Client: The target is a LuxR family regulatory protein from Prolixibacteraceae.

Target sequence: MKNISSSFFDPIQQTRYIGSENYRKVEHYLEALQALTKLYDLSFYIVDYYKKSFHYVSPNPLFLSGYSQEEVMNLGYDFYPLCVPSDDLELLLLLNKTGFNFFYNLPVSRREKATISYDFRLKHKGNQSVIMINHKLSPLILTDDGNIWMAICLVTLSTRKEPGDVHIIMQDDKTRYNLNIEEKVFEQVKIKKLTNREKEILRYIAIGISTNAIAKKLGISDSTVKNHKTKILKKLNASTSAEAVFFASKQNLI

Starting minibinder: MRRLIRILSRVAFIMALAIGYMGSDDDDDEDSRRRARRNARIVYALMRLYRALERLDEEEERRRR

Backbone model:
């Protein structure tokens, strides 16, 4: 009888043996990663797709769902059927399969440049409370033949009311790929263009200048700056000014 | 060396994306606005780091040719 947790690994095109020497070579890189992520006390984990387990889970309680770090590490992917409602779990299995299909259809040189983003609910083991979280998962280390070995997942609180919003962002292009759940494929979405004034305002936002200060620098009203910010957010499909800075930076607009 | 550069580049990218996603840009209070401005600065800094790491990776690739 196949269990749900093992189904997450079914799409993996398992290839070569990975031994202790291989793990020693990557240990320093994983330590550097952990040092970088401590700057913001992020919730994150590292998946080992060869051992089919968590290599590391951060102490931030957001993902842990009332379990300790050690408990989540020991559970591995059995964590998901324990903490994820059945409807959301079905979505995770679909996006996992379709996400790996997208990954394996990429040229090997591009495979480590993908990030998949999606929202789903976690249920706390103790009090059964439910929160919506966002996962952003990206390959970290591929095998020599281009298969996935290690990936990092960053976990944040989501403000969305429904699970989903499944999409892929590629480091090396300006497009976004949304999951079409009915067709079970990722579809490319076109990026809207910013005006020169919109880019100028984003450059000020990027260095932390307030709306009032931007208005003074540009010789326009506070309300005009707010109207521009609203248009910028809509054009970039961004929920926050910081997210708008991310997308504009990615597109070399600022 | 080049593997480290690529890993750090991807981490900077995904961290910038995650931090950009966090929080609200609403006008509820000064603390929320301050956090929003801080997050924008952090995201911008991470994206600059990401681009610098990408340039370094590209330079290392050229040296191998």
């Amino acid at each position: 009888m196949k269990n749900i947790s093992s189904s997450f690994f079914d799409p993996i095109q398992q290839t070569r043996y990975i031994g202790s020497e291989n793990y020693r070579k990557v240990e320093h890189y994983l330590e550097a990663l952990q040092a970088l992520t401590k700057l913001y006390d992020l919730s994150f984990y590292i998946v080992d797709y060869y051992k089919k387990s968590f290599h590391y889970v951060s102490p931030n309680p957001l993902f842990l769902s009332g379990y300790s770090q050690e408990e989540v590490m020991n559970l591995g992917y059995d964590f998901y059927p324990l903490c994820v409602p059945s409807d959301d779990l079905e979505l995770l299995l679909l996006l996992n399969k379709t996400g790996f299909n997208f990954f394996y259809n990429l040229p090997v040189s591009r495979r480590e440049k993908a990030t998949i983003s999606y929202d789903f609910r976690l249920k706390h083991k103790g009090n059964q409370s439910v929160i919506m979280i966002n996962h952003k998962l990206s390959p970290l280390i591929l095998t020599d033949d281009g298969n996935i070995w290690m990936a990092i997942c960053l976990v944040t609180l989501s403000t969305r009311k429904e699970p989903g919003d499944v999409h892929i962002i590629m480091q090396d292009d300006k497009t976004r790929y949304n999951l079409n759940i009915e067709e079970k494929v990722f579809e490319q979405v076109k990026i809207k263009k910013l005006t020169n004034r919109e880019k100028e305002i984003l450059r000020y936002i990027a260095i932390g200048i307030s709306t009032n200060a931007i208005a003074k620098k540009l010789g326009i009203s506070d309300s005009t700056v707010k109207n521009h910010k609203t248009k910028i957010l809509k054009k970039l499909n961004a929920s926050t000014s910081a997210e708008a800075v991310f997308f504009a930076s990615k597109q070399n607009l600022i | 060396m080049r593997r480290l550069i690529r890993i750090l580049s991807r981490v900077a990218f995904i961290m910038a994306l995650a931090i950009g996603y966090m929080g609200s840009d609403d006008d509820d209070d000064e603390d929320s606005r301050r956090r929003a401005r801080r997050n924008a600065r952090i995201v911008y800094a991470l994206m600059r780091l990401y681009r610098a790491l990408e340039r370094l990776d590209e330079e290392e690739e050229r040296r191998r040719r």

Consultant: Every structure and effect here comes from comparing computed models, not from measurement.

Client: Is I7P/I19K/M47Q expected to increase the binder's affinity for the target?

Consultant: No; a large decrease is expected. Originally, I7 rests on target Y29, I19 on target Y40, and M47 on target F246, S249 and K250. The mutant cannot be placed reliably, so its contacts are unknown. Proline may disrupt the first helix, while the other replacements make hydrophobic positions polar.

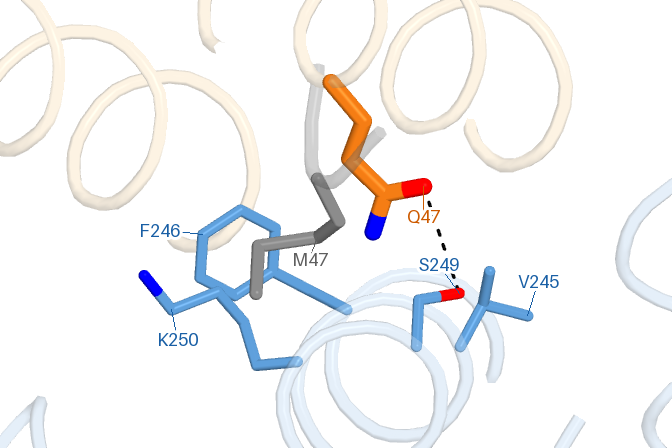
M47Q beside target V245, F246, S249 and K250, with the old side chain gray, the new one orange and target residues blue. Each close-up shows one of several predicted models, with close polar atoms joined by dashes; the text follows the consensus of the predictions, so the two can differ.

Client: How should A16L/A40S/Y44I rank against the reference, our best design so far?

Consultant: Below it in predicted binding. L16 only grazes target F246, which alanine sat against, and S40 loses alanine's fit against target I205 and A242. I44 keeps target A206 and I207 but misses V245 and I254, which tyrosine reached. Binder G20 also loses its backbone hydrogen bonds, suggesting a shifted fit.

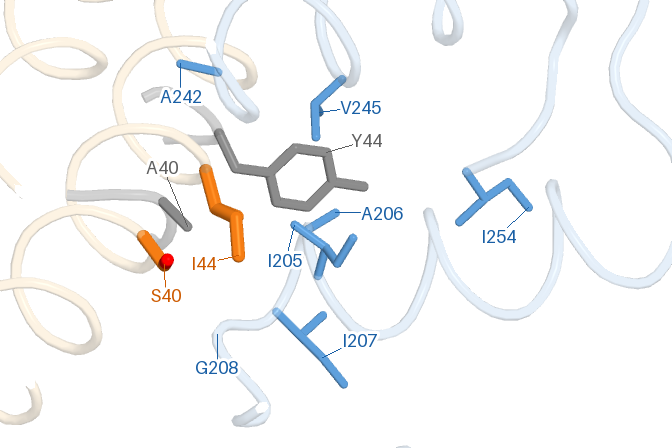
Y44I and A40S with target I205, A206, I207, A242, V245 and I254.

Client: Does R10E/M22A/Y50L still hold onto the target as well as before?

Consultant: No, it is predicted to hold on far less well. R10 forms a salt bridge with target E112 and hydrogen bonds to the backbone of target P139 and L140. Glutamate makes no lasting contact, plausibly because E112 repels it. A22 gives up methionine's packing on target Y40 and T156, while position 50 stays marginal.

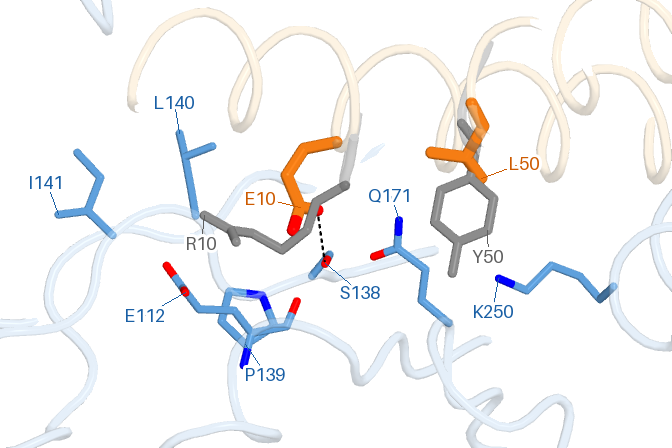
R10E and Y50L with target E112, P139, L140, Q171 and K250.

Client: Summarise the binding consequence of L4F/R6K/R51M.

Consultant: Reduced binding is predicted. F4 loses leucine's contact with target Y29, and K6, though still positive, drops the salt bridge to target E112. M51 lies against target S249, but its side chain cannot donate arginine's hydrogen bond to that backbone. Any of these could contribute.

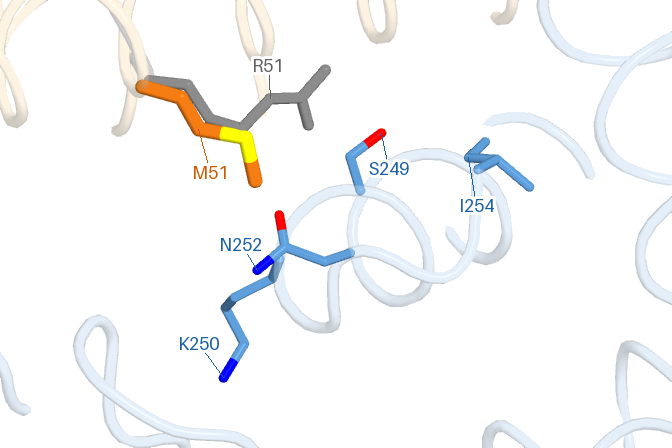
R51M with target S249, K250, N252 and I254.

Client: Is R51K expected to raise affinity?

Consultant: Yes, an increase is expected. In the second helix, lysine keeps the hydrogen bond to the target S249 backbone and adds one to target N252, while binder L17 gains contact with target F247. These additions may explain the gain. R51K joins the reference.

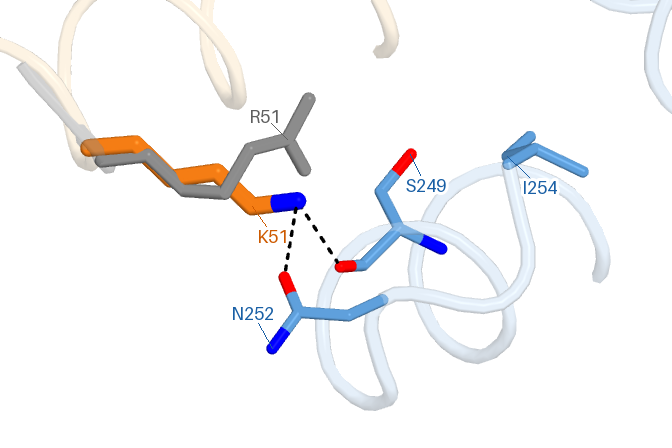
R51K with target S249, N252 and I254.

Client: Where does I14V/G20A/K51R rank?

Consultant: Far below the reference, by prediction. I14 fills a target patch including T115, K136, I152 and L154; the shorter valine retains only L154. A20 loses glycine's backbone bond to target E243, and binder R10 loses its salt bridge. Arginine at 51 now bonds to both target S249 and N252, so that pairing is not unique to lysine.

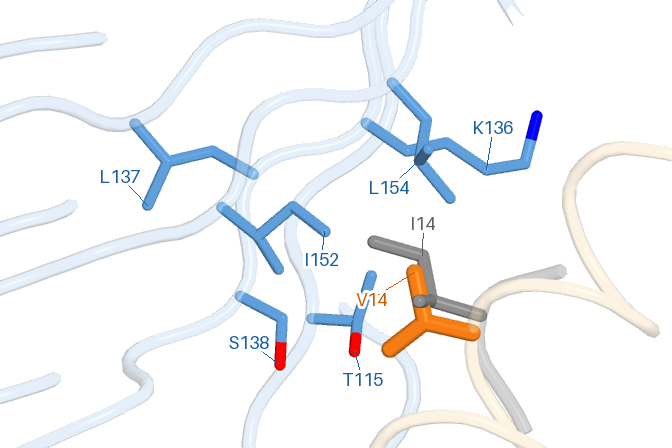
I14V with target T115, K136, I152 and L154.

Client: With G20A alone, does the binder hold on as well?

Consultant: No, less well in the model. Near the end of the first helix, G20 bonds through its backbone to target T240 and E243. Alanine keeps the T240 bond but merely presses against E243 and neighbouring A242, and binder Y21 lets go of target S158. Even a methyl group seems to obstruct this close approach.

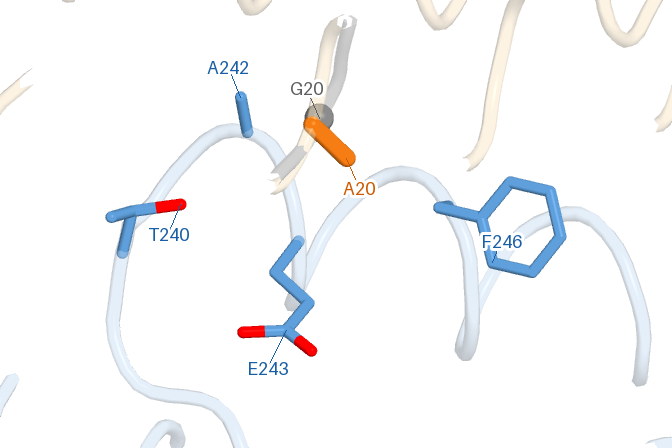
G20A with target T240, A242, E243 and F246.

Client: What is the consequence of V43N/M47Y/K51G?

Consultant: Weaker predicted binding. Polar N43 abandons valine's hydrophobic contacts with target V245 and F246. Y47 covers those residues and bonds to the target A242 backbone, but leaves methionine's partners S249 and K250. G51 has no side chain to make lysine's hydrogen bonds.

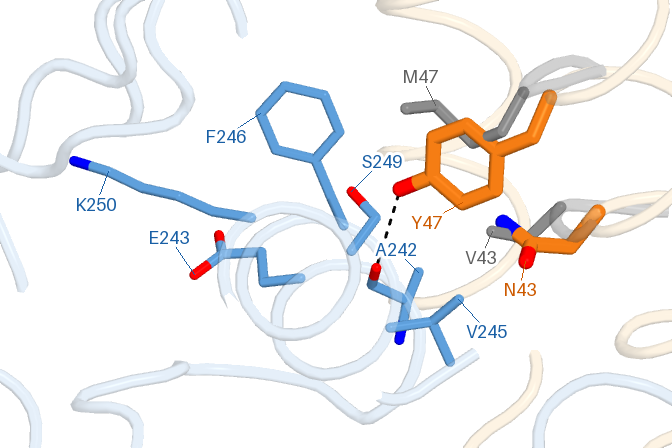
M47Y and V43N with target A242, V245, F246, S249 and K250.

Client: Should we expect higher affinity from A16G/I19F/G23A?

Consultant: No; a large drop is expected. G16 lacks the methyl group that met target F246, and glycine tends to destabilise helices. F19 loses isoleucine's contact with target Y40, while loop position 23 remains peripheral. The backbone bond between binder G20 and target E243 disappears too.

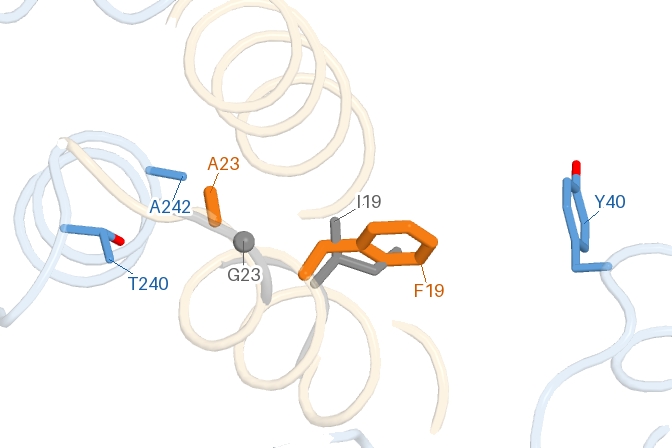
I19F and G23A with target Y40, T240 and A242.

Client: How does M47L rank against the reference?

Consultant: It is predicted to fall below. Leucine still meets target F246 and S249 but loses K250, and binder F13 slips off target I169. Hydrophobicity alone seems insufficient here; methionine's longer, flexible chain probably fits better.

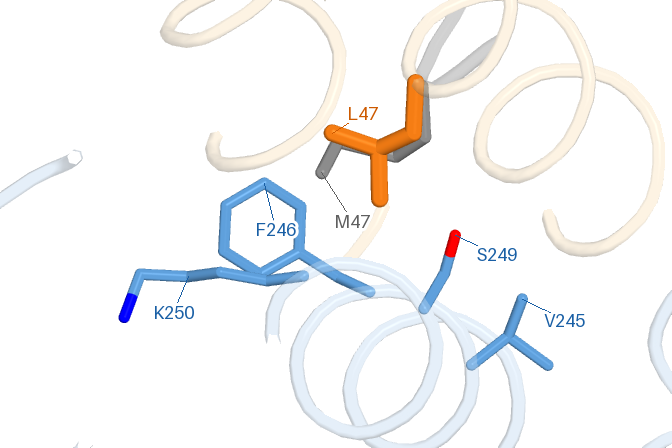
M47L with target V245, F246, S249 and K250.

Client: Does Y21T/R35Q/R64E hold on as well as before?

Consultant: Yes, and even better, according to the prediction. Y21 bonds to target D119 and S158; the smaller threonine instead bonds to target T156 and sits against E243. Q35 brushes target Y40, where arginine had no stable contact, and position 64 stays unengaged. Y21T changes the contacts most, but the lower positive charge might also matter. All three join R51K in the reference.

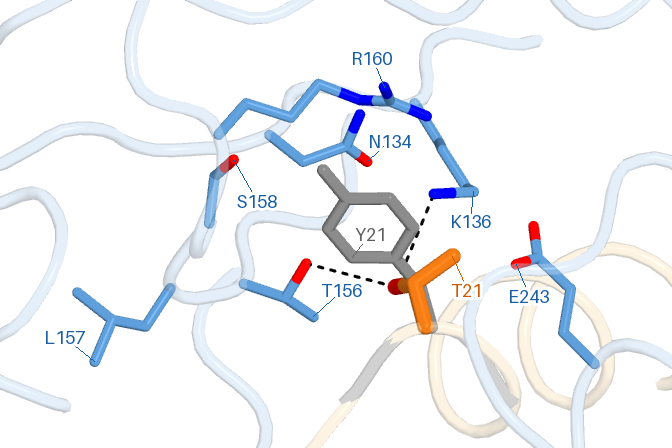
Y21T with target N134, T156, S158 and E243.

Client: Summarise the effect of Y50H.

Consultant: Predicted binding is essentially unaltered. In the current reference, Y50 both lies against target Q171 and hydrogen bonds to it. Histidine's ring preserves the packing without the bond, and binder E54 picks up a bond to Q171, perhaps compensating. The reference keeps tyrosine.

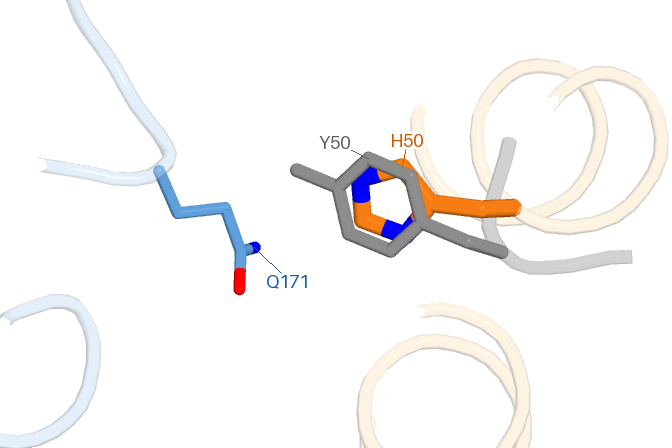
Y50H with target Q171.

Client: Is I14L/M15R/K51Q expected to improve affinity?

Consultant: No; a decrease is expected. L14 shifts toward target T115 and away from I152 and L154. R15 keeps target L42 and gains Y40, but loses methionine's contacts with T37 and L154. Q51 preserves lysine's hydrogen bonds, so poorer hydrophobic packing along the first helix is the likelier cause.

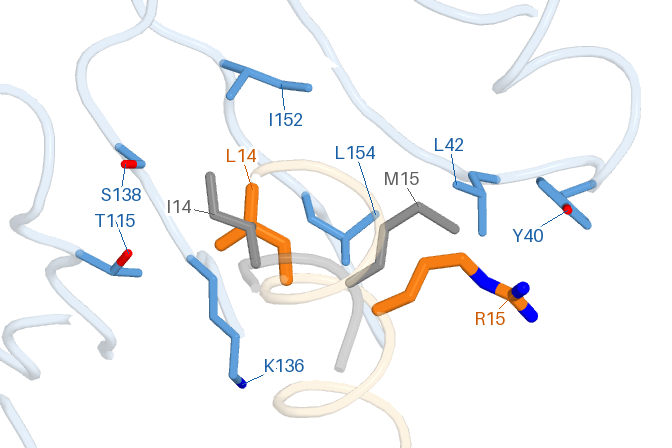
I14L and M15R with target Y40, L42, T115, I152 and L154.

Client: Where would you place I7V/A16Y/I42P?

Consultant: Far below the reference in predicted binding. V7 trades target Y29 for L33 and L140. Bulky Y16 moves from target F246 to A242, and binder L17 loses F246 too. P42 still touches target Y40, as isoleucine does, but proline may distort the second helix.

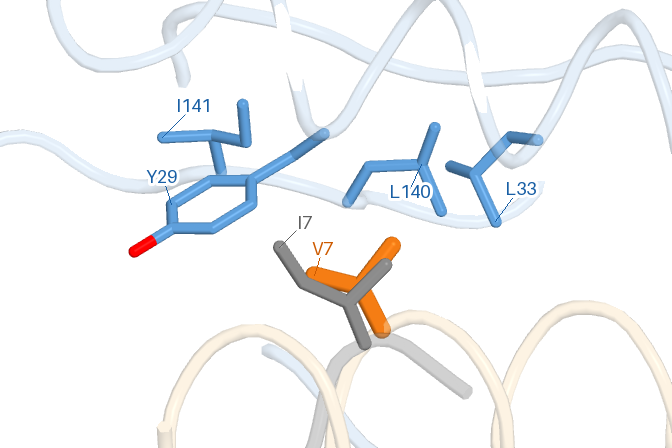
I7V with target Y29, L33, L140 and I141.

Client: Does Y50D keep as good a hold on the target?

Consultant: No, its modelled hold is much weaker. Aspartate keeps a hydrogen bond to target Q171 but loses the ring's packing. Since histidine is tolerated without that bond, the ring appears to matter more, or the negative charge is unwelcome. The contacts alone hardly explain so large a drop.

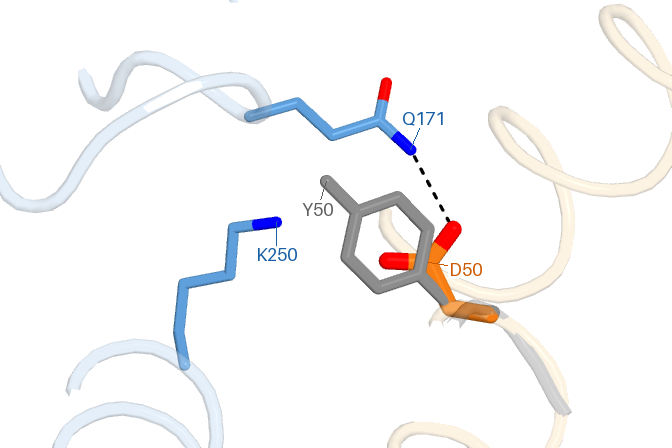
Y50D with target Q171 and K250.

Client: And the binding consequence of A16E?

Consultant: Greatly reduced binding is predicted. Glutamate still touches target F246, but binder M47 loses that residue, and binder K51 loses its bonds to target S249 and N252. A larger, charged side chain in this hydrophobic spot probably dislodges the second helix.

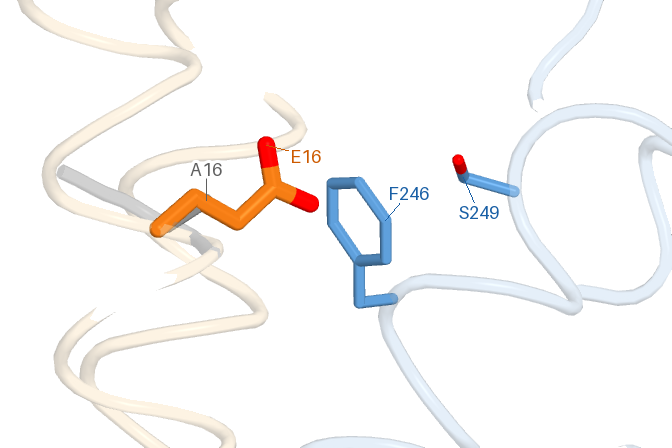
A16E with target F246 and S249.

Client: Which design is best overall?

Consultant: The one carrying Y21T/R35Q/R51K/R64E, which is predicted to bind better than the start, with a confidently modelled interface.

Final sequence: MRRLIRILSRVAFIMALAIGTMGSDDDDDEDSRRQARRNARIVYALMRLYKALERLDEEEERRER

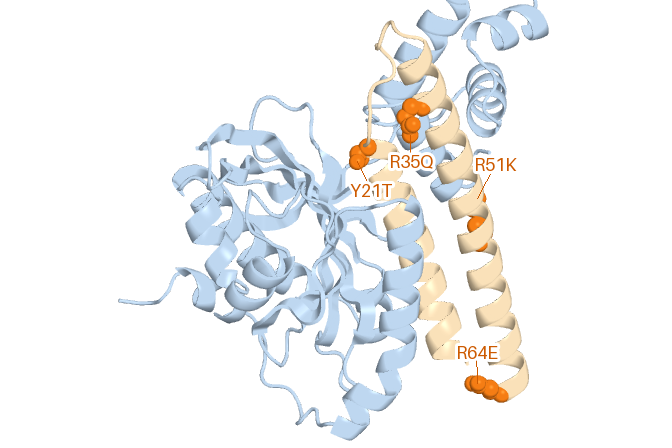
The final complex, with the target pale blue, the binder pale orange and side chains that differ from the start as orange spheres.

Client: What does this target want from a binder?

Consultant: The predictions favor hydrophobic packing from both helices. Binder F13, A16, L17, V43 and M47 surround target F246; I14 and M15 cover target L154; I19, M22 and I42 meet target Y40; and A40 and Y44 lie against the target stretches around I205 and V245. Near the binder's beginning, L4 and I7 rest on target Y29, and R6 and R10 face the acidic target E112.

Single replacements give the firmest guidance: glycine at 20, alanine rather than glutamate at 16, methionine rather than leucine at 47, a ring at 50, and lysine rather than arginine at 51. Threonine at 21 is supported only in combination. Avoid crowding position 20 or putting acidic residues at 16 and 50. More tentatively, since these come from combined replacements, avoid helical prolines, charge reversal at 10, bulk at 16, and polar or reshaped side chains at the hydrophobic contacts.